Student: What chemical problem does this site on a UspA domain-containing protein from Myxococcia pose?

Tutor: It mixes greasy side chains, exposed backbone and charged groups, so a binder must cover the hydrophobic parts without stranding the polar ones. Every structure and change in binding here is computed, not measured.

Student: The target sequence is: MKKVNSILCAIDLSQHSAQVLEQCFRFVNQLGAERLVVLHTCHSEQISTSDGPISAPIEECFSDAKLKLEKLIQKQDPIQADISIRVIEGDPVDTILKTVETTETDLVILGTGGKTGINRFLLGSVAENVTRKSTTPVLIVRAQ

The starting minibinder is: MPPLPEFSFEVKAAIAEDLLEIAREAPEPGEGRYRLQRAFNLVFSYDLDEVREDPELFEREVADFREAKDALRAAR

Computed backbone of the complex, before any changes:
């Protein structure tokens, strides 16, 4: 069996993200992966003011997301893999697919997008599109 | 009632390794690979209570998973 060396876990920072990351860490440990990339995608927001609309600084999303991811990772049991955090602006699907290529990812791990697993109506649009389009195998984990 | 499979994390991980190997053997994205990965995610998300609530549905999804695996291997 070919070893899985590099894992990409995409986190949406929902209330289920801690459970998704916990499952990810267990897979990293069980598969013996050497590298883990934890990815979050930010969007710019516009804020209305008395002087008209302005964009919220994207740097504020980046720093907030990075701190949240660091706290989530710090709460997990340690793993031997090298863990890196990436926060990127853009579309979640495109960002995940590009990161798979740039980090030479062997396995993508996604959550259900804040939904619980097996409802025949719902696999989140990000998870479905990544699973359909990825050249790298995709594992969906259920928060619970 | 027949015995239900045990879906401990260790069993899920071992089966996931096998499925990832099969999926890597057919590396192009496509309907067969998508169907296999989707079918896997449906089956191995069940807990025992969900199986007990509708065992006929669970068995159909297991059959779909087996069909997706067989179809992907035949296409190689």
């Amino acid at each position: 069996m070919k070893k899985v060396n590099s894992i990409l876990c995409a986190i949406d920072l929902s209330q289920h993200s801690a459970q998704v990351l916990e499952q990810c860490f267990r897979f990293v440990n069980q598969l013996g992966a050497e590298r883990l990339v934890v990815l979050h995608t930010c969007h710019s927001e516009q804020i209305s003011t008395s002087d008209g609309p302005i964009s919220a600084p994207i740097e504020e999303c980046f720093s907030d997301a990075k701190l949240k991811l660091e706290k989530l990772i710090q709460k997990q049991d340690p793993i031997q893999a090298d863990i890196s955090i990436r926060v990127i602006e853009g579309d979640p699907v495109d960002t995940i697919l590009k990161t798979v290529e740039t980090t030479e990812t062997d396995l993508v791990i996604l959550g259900t997008g804040g939904k619980t697993g097996i409802n025949r109506f719902l696999l989140g649009s990000v998870a479905e599109n990544v699973t359909r389009k990825s050249t790298t195998p995709v594992l969906i984990v259920r928060a619970q | 009632m027949p015995p239900l499979p045990e879906f401990s994390f260790e069993v899920k991980a071992a089966i996931a390794e096998d499925l990832l190997e099969i999926a890597r053997e057919a590396p192009e994205p496509g309907e067969g690979r998508y169907r296999l990965q989707r079918a896997f995610n449906l089956v191995f998300s069940y807990d025992l209570d969900e199986v007990r609530e509708d065992p006929e549905l669970f068995e159909r999804e297991v059959a779909d998973f087996r069909e997706a695996k067989d179809a992907l291997r035949a296409a190689r």

How do they meet?

Tutor: The binder's first helix lies against target Phe27, Leu31, Leu107 and Pro137. Its second hydrogen-bonds to the backbone of target Val138 and Ile140.

Student: What happens with binder swaps leucine 20 to phenylalanine and glutamate 50 to tyrosine?

Tutor: That variant ranks worse than the start. Leu20 rests against target Leu107 and Pro137, and Glu50 pairs with target Arg142. Added bulk or lost charge could matter, but no reliable placement emerges to say which.

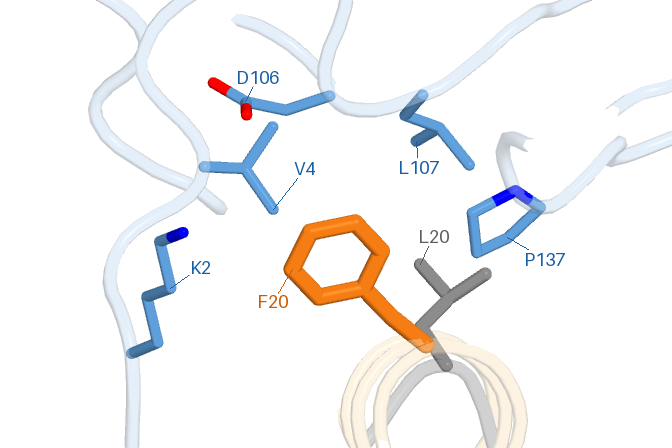
Leucine 20 to phenylalanine near target Leu107 and Pro137, with the old side chain gray, the new orange and target residues blue. In every panel, a dashed line is a polar contact in that particular model; a bond that most other predictions lack is treated as absent in the text.

Student: And alanine 13 to lysine, glutamate 17 to arginine and glutamate 31 to alanine?

Tutor: The calculation strongly disfavors them. The original residues meet target Phe27 and Gln30, Leu31, and Arg132, respectively. Lysine may suit the aromatic surface poorly, though the variant's position is uncertain.

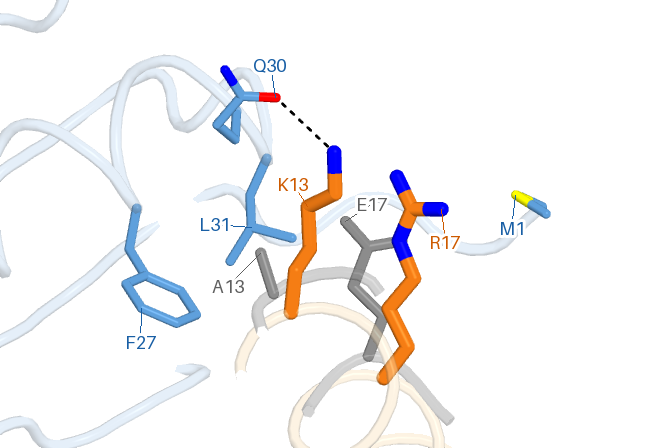
Alanine 13 to lysine and glutamate 17 to arginine near target Phe27, Gln30 and Leu31.

Student: What about aspartate 18 to glutamate, glutamate 21 to serine and serine 45 to leucine?

Tutor: Together they are expected to hurt. Of the original residues, only Ser45 has a lasting contact, with target Arg142. Leucine might crowd that spot, but the new geometry is unresolved.

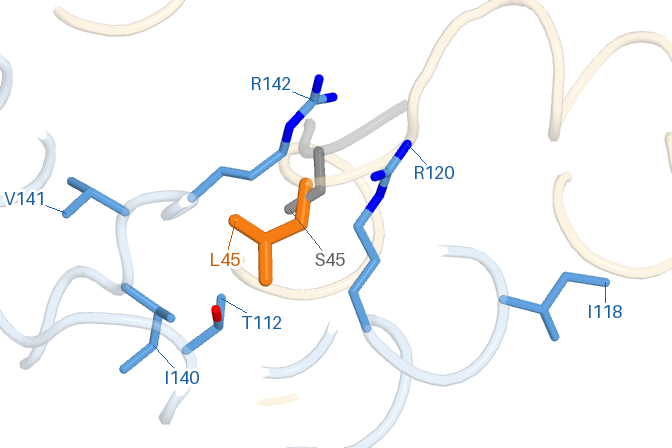
Serine 45 to leucine near target Arg120 and Arg142.

Student: Arginine 24 to asparagine, proline 27 to asparagine and tyrosine 34 to histidine?

Tutor: This ranks far worse, with no dependable pose. Binder Tyr34 hydrogen-bonds to target Glu128 and covers Thr131 and Arg132, which a smaller ring may do poorly. Replacing proline could also loosen the binder's loop.

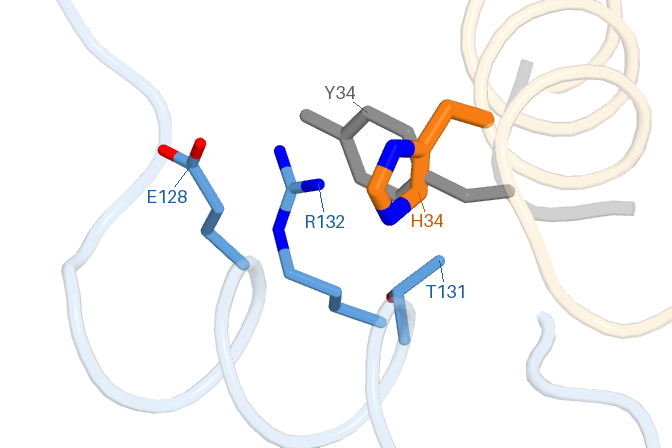
Tyrosine 34 to histidine, overlaid on the earlier pose, near target Glu128, Thr131 and Arg132.

Student: How do tyrosine 34 to leucine and serine 45 to tyrosine fare?

Tutor: They are predicted to be damaging. Leucine cannot hydrogen-bond to target Glu128, and tyrosine adds bulk near target Arg142. Either could be responsible, and the model cannot settle the arrangement.

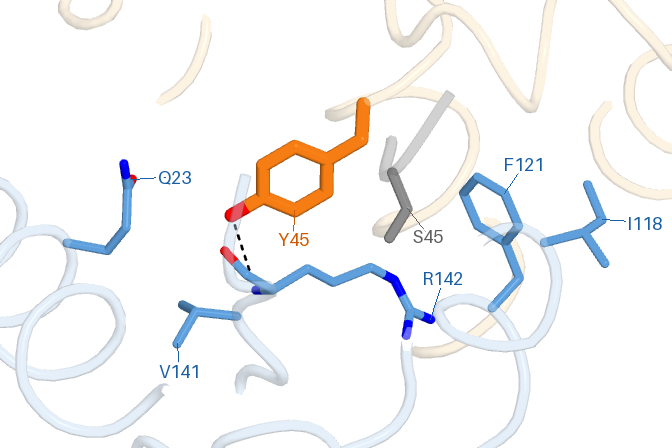
Serine 45 to tyrosine near target Phe121 and Arg142.

Student: And glutamate 17 to arginine alone?

Tutor: It is predicted to be tolerated, ranking about level. Arginine keeps the contact with target Leu31 and adds a hydrogen bond to the backbone of Gln30, without evident gain. The start remains the best design so far.

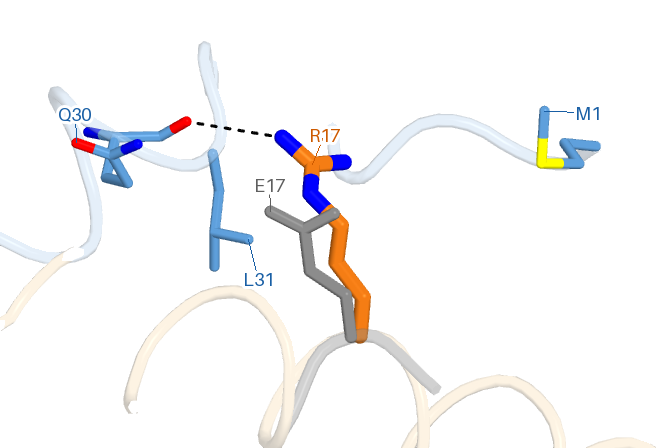
Glutamate 17 to arginine near target Gln30 and Leu31.

Student: What does phenylalanine 44 to methionine do?

Tutor: The calculation favors it, making this the best design so far. Phenylalanine has no persistent contact, whereas methionine reaches target Phe27 and Leu139, probably because a flexible hydrophobic chain fits where a rigid ring cannot. Binder Arg38 and Glu50 also gain salt bridges to target Glu128 and Arg120, respectively.

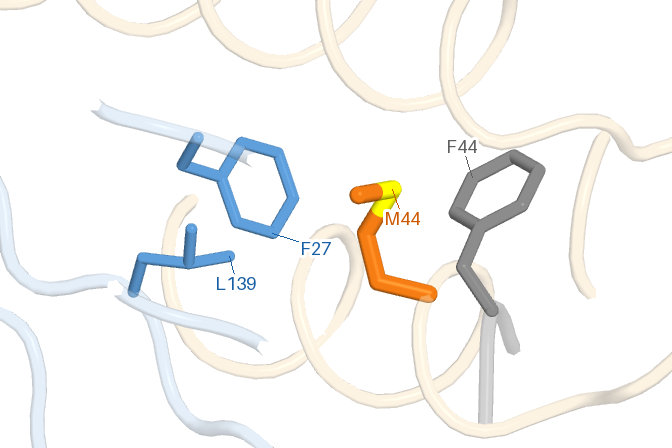
Phenylalanine 44 to methionine near target Phe27 and Leu139.

Student: From there, tyrosine 34 to methionine, leucine 42 to arginine and glutamate 61 to arginine?

Tutor: These are expected to hurt badly. The tyrosine's hydrogen bond goes, and binder Leu42, which lies against target Arg120 and Phe121, becomes positive. Repulsion is plausible, but there is no trustworthy structure to check.

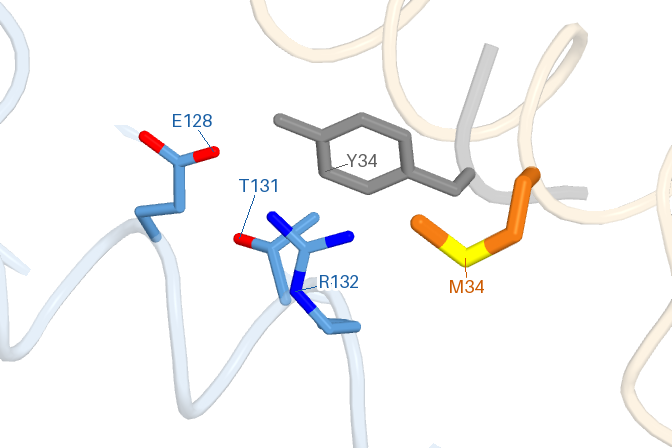
Tyrosine 34 to methionine near target Glu128, Thr131 and Arg132.

Student: What about lysine 12 to arginine?

Tutor: It ranks worse. Lysine lies against target Phe27, while arginine only grazes Gln23, and binder Met44 loses target Leu139. The charge is unchanged, so shape seems to matter.

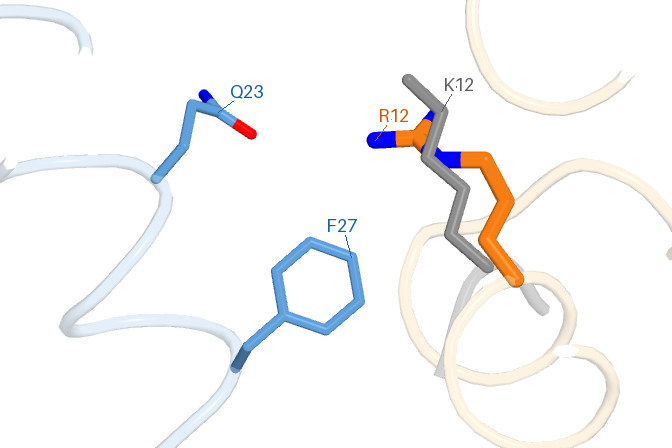
Lysine 12 to arginine near target Gln23 and Phe27.

Student: Alanine 13 to glutamate?

Tutor: The calculation disfavors it. Glutamate still touches target Phe27 and Gln30, but binder Met44 loses both Phe27 and Leu139. A longer, charged side chain may disturb the neighboring hydrophobic fit.

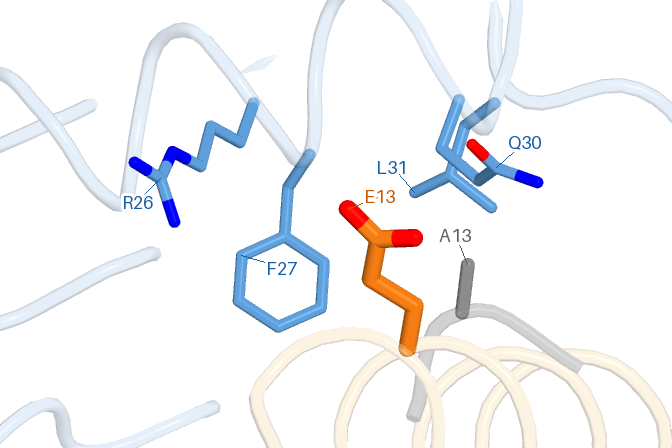
Alanine 13 to glutamate near target Phe27 and Gln30.

Student: And glutamate 17 to glutamine, aspartate 47 to tyrosine and glutamate 61 to asparagine?

Tutor: That combination ranks far worse and cannot be placed reliably. Glu17 touches target Leu31, while the other two only brush the target. All three swaps remove negative charge, but the contacts leave so large a drop unexplained.

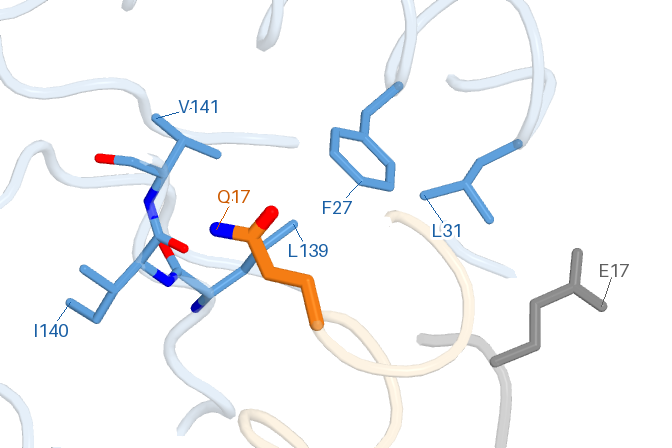
Glutamate 17 to glutamine, overlaid on the earlier pose, near target Phe27 and Leu31.

Student: Glutamate 17 to phenylalanine, leucine 20 to lysine and tyrosine 46 to glutamine?

Tutor: The set is predicted to be damaging. Position 17 trades target Leu31 for Lys2. Lys20 gains a salt bridge to target Asp106 but leaves Val4 and Leu107, and Gln46 scarcely reaches target Arg120, where tyrosine rests. The new charge pair apparently cannot repay the lost packing.

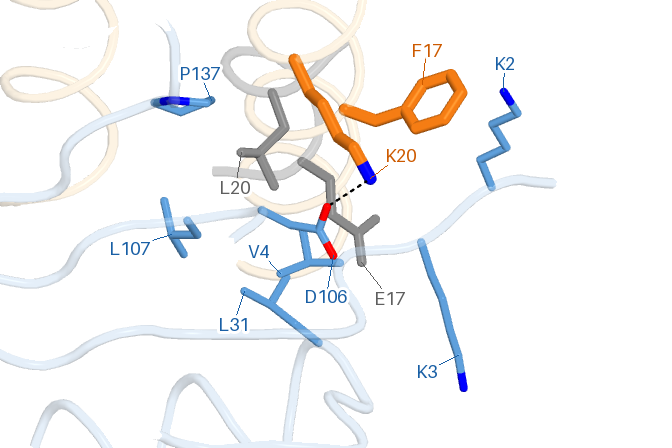
Leucine 20 to lysine and glutamate 17 to phenylalanine near target Lys2, Leu31, Asp106 and Leu107.

Student: How about leucine 19 to tyrosine?

Tutor: It ranks about the same and is not kept. Tyrosine gains contact with target Pro137, but binder Phe9 loses target Phe27, and binder Asn41 loses its bond to the target's Val138 backbone. The changes may cancel.

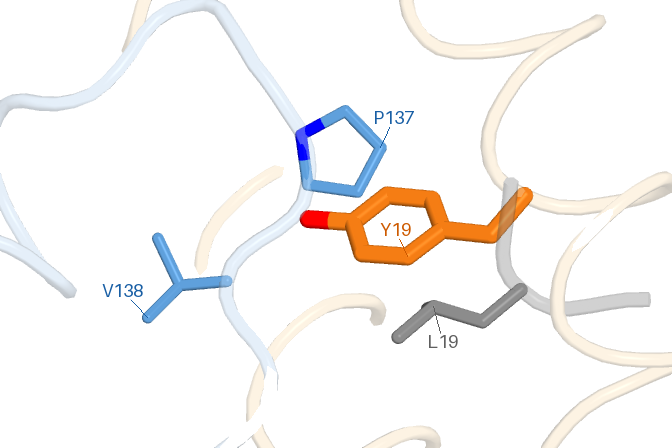
Leucine 19 to tyrosine near target Pro137 and Val138.

Student: Alanine 13 to valine with glutamate 17 to arginine?

Tutor: The pair is predicted to be advantageous and joins Met44 in the best design so far. Valine keeps target Phe27 and Gln30, offering more nonpolar surface, while arginine again bonds to Gln30's backbone. Arginine's earlier neutrality points toward valine, but that is a different background, and valine is never tried alone.

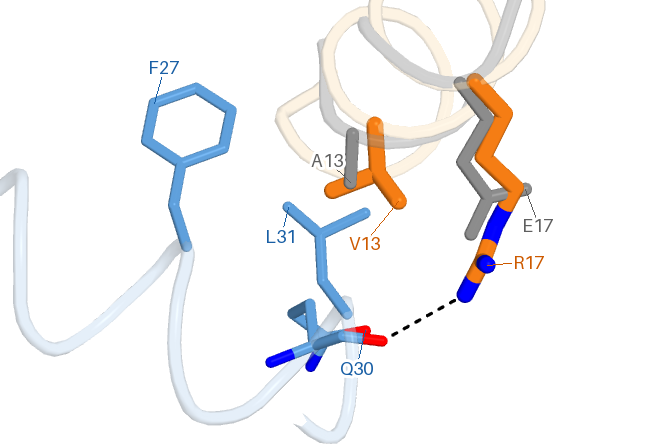
Alanine 13 to valine and glutamate 17 to arginine near target Phe27, Gln30 and Leu31.

Student: What about tyrosine 46 to proline?

Tutor: The calculation strongly disfavors it. The contact with target Arg120 disappears, and binder Lys12, Gln37 and Asn41 lose contacts too. Proline removes an aromatic partner for arginine and may also distort the loop.

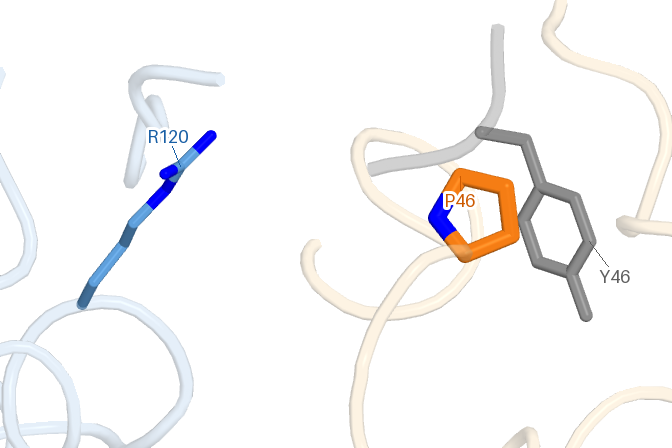
Tyrosine 46 to proline near target Arg120.

Student: And aspartate 47 to serine?

Tutor: It ranks better and is carried forward. Neither side chain holds a steady contact from this loop, and binder Glu31 even loses its salt bridge to target Arg132, so the contacts do not explain the gain.

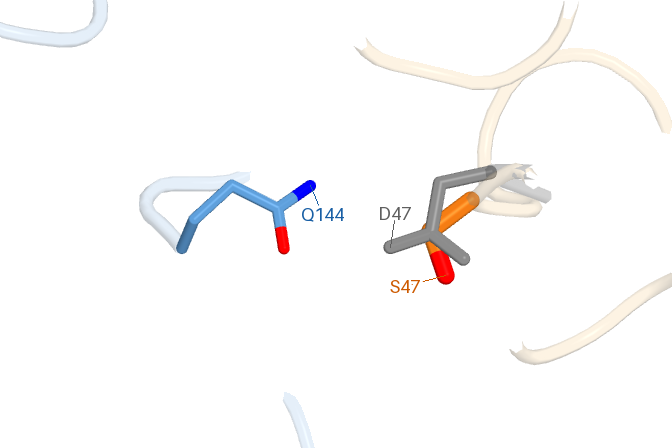
Aspartate 47 to serine near target Gln144.

Student: Leucine 20 to isoleucine, serine 45 to alanine and lysine 69 to arginine?

Tutor: These are expected to help, and all are kept. Ile20 stays on target Leu107, exchanging Pro137 for Asp106. Ala45 gives up serine's hydrogen bonds and target Arg142 but still touches Arg120, while position 69 remains off the interface. Binder Arg24 gains bonds to the backbone of target Lys2 and Lys3. No single swap can take the credit.

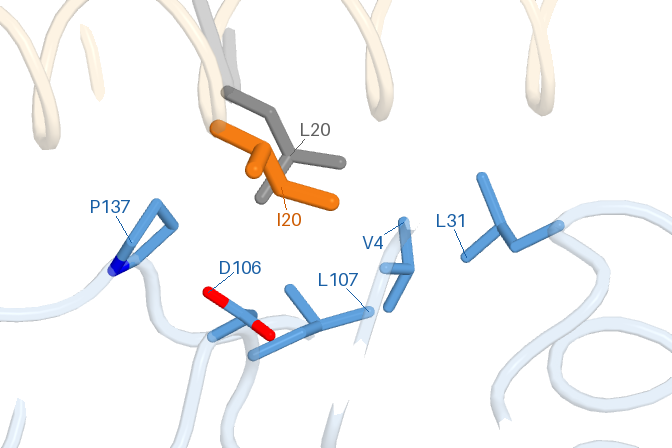
Leucine 20 to isoleucine near target Asp106 and Leu107.

Student: Which design is best overall?

Tutor: That one, which ranks far better than the start and has a confidently predicted interface: MPPLPEFSFEVKVAIARDLIEIAREAPEPGEGRYRLQRAFNLVMAYSLDEVREDPELFEREVADFREARDALRAAR

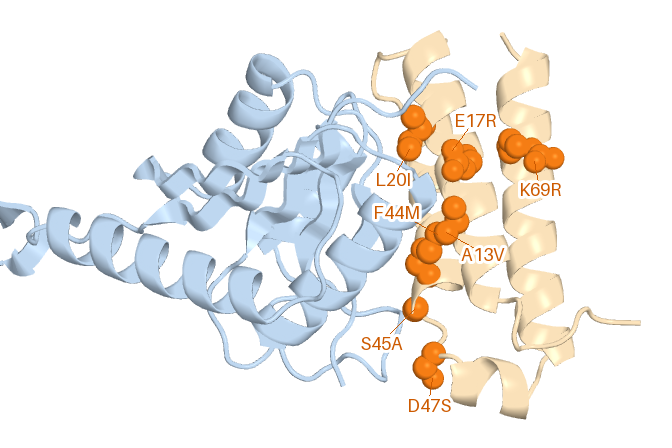
The final complex, with the target pale blue, the binder pale orange and side chains differing from the start as orange spheres.

Student: So what does this target want?

Tutor: The predictions favor hydrophobic cover for target Phe27, from binder Phe9, the stem of Lys12, a small nonpolar residue at 13 and flexible Met44, which shares target Leu139 with binder Phe40. They favor an aliphatic residue at 20 against target Leu107. Polar binder residues Arg17, Arg24, Arg33, Gln37 and Asn41 satisfy exposed target backbone. Around target Arg120, the favored arrangement is binder Leu42, a small residue at 45, Tyr46 and negative Glu50.

Avoid glutamate at 13, arginine at 12 and proline at 46, each predicted to hurt alone. Replacing binder Tyr34, which covers target Thr131 and Arg132, or enlarging position 45 also looks risky, although that evidence comes only from combined swaps.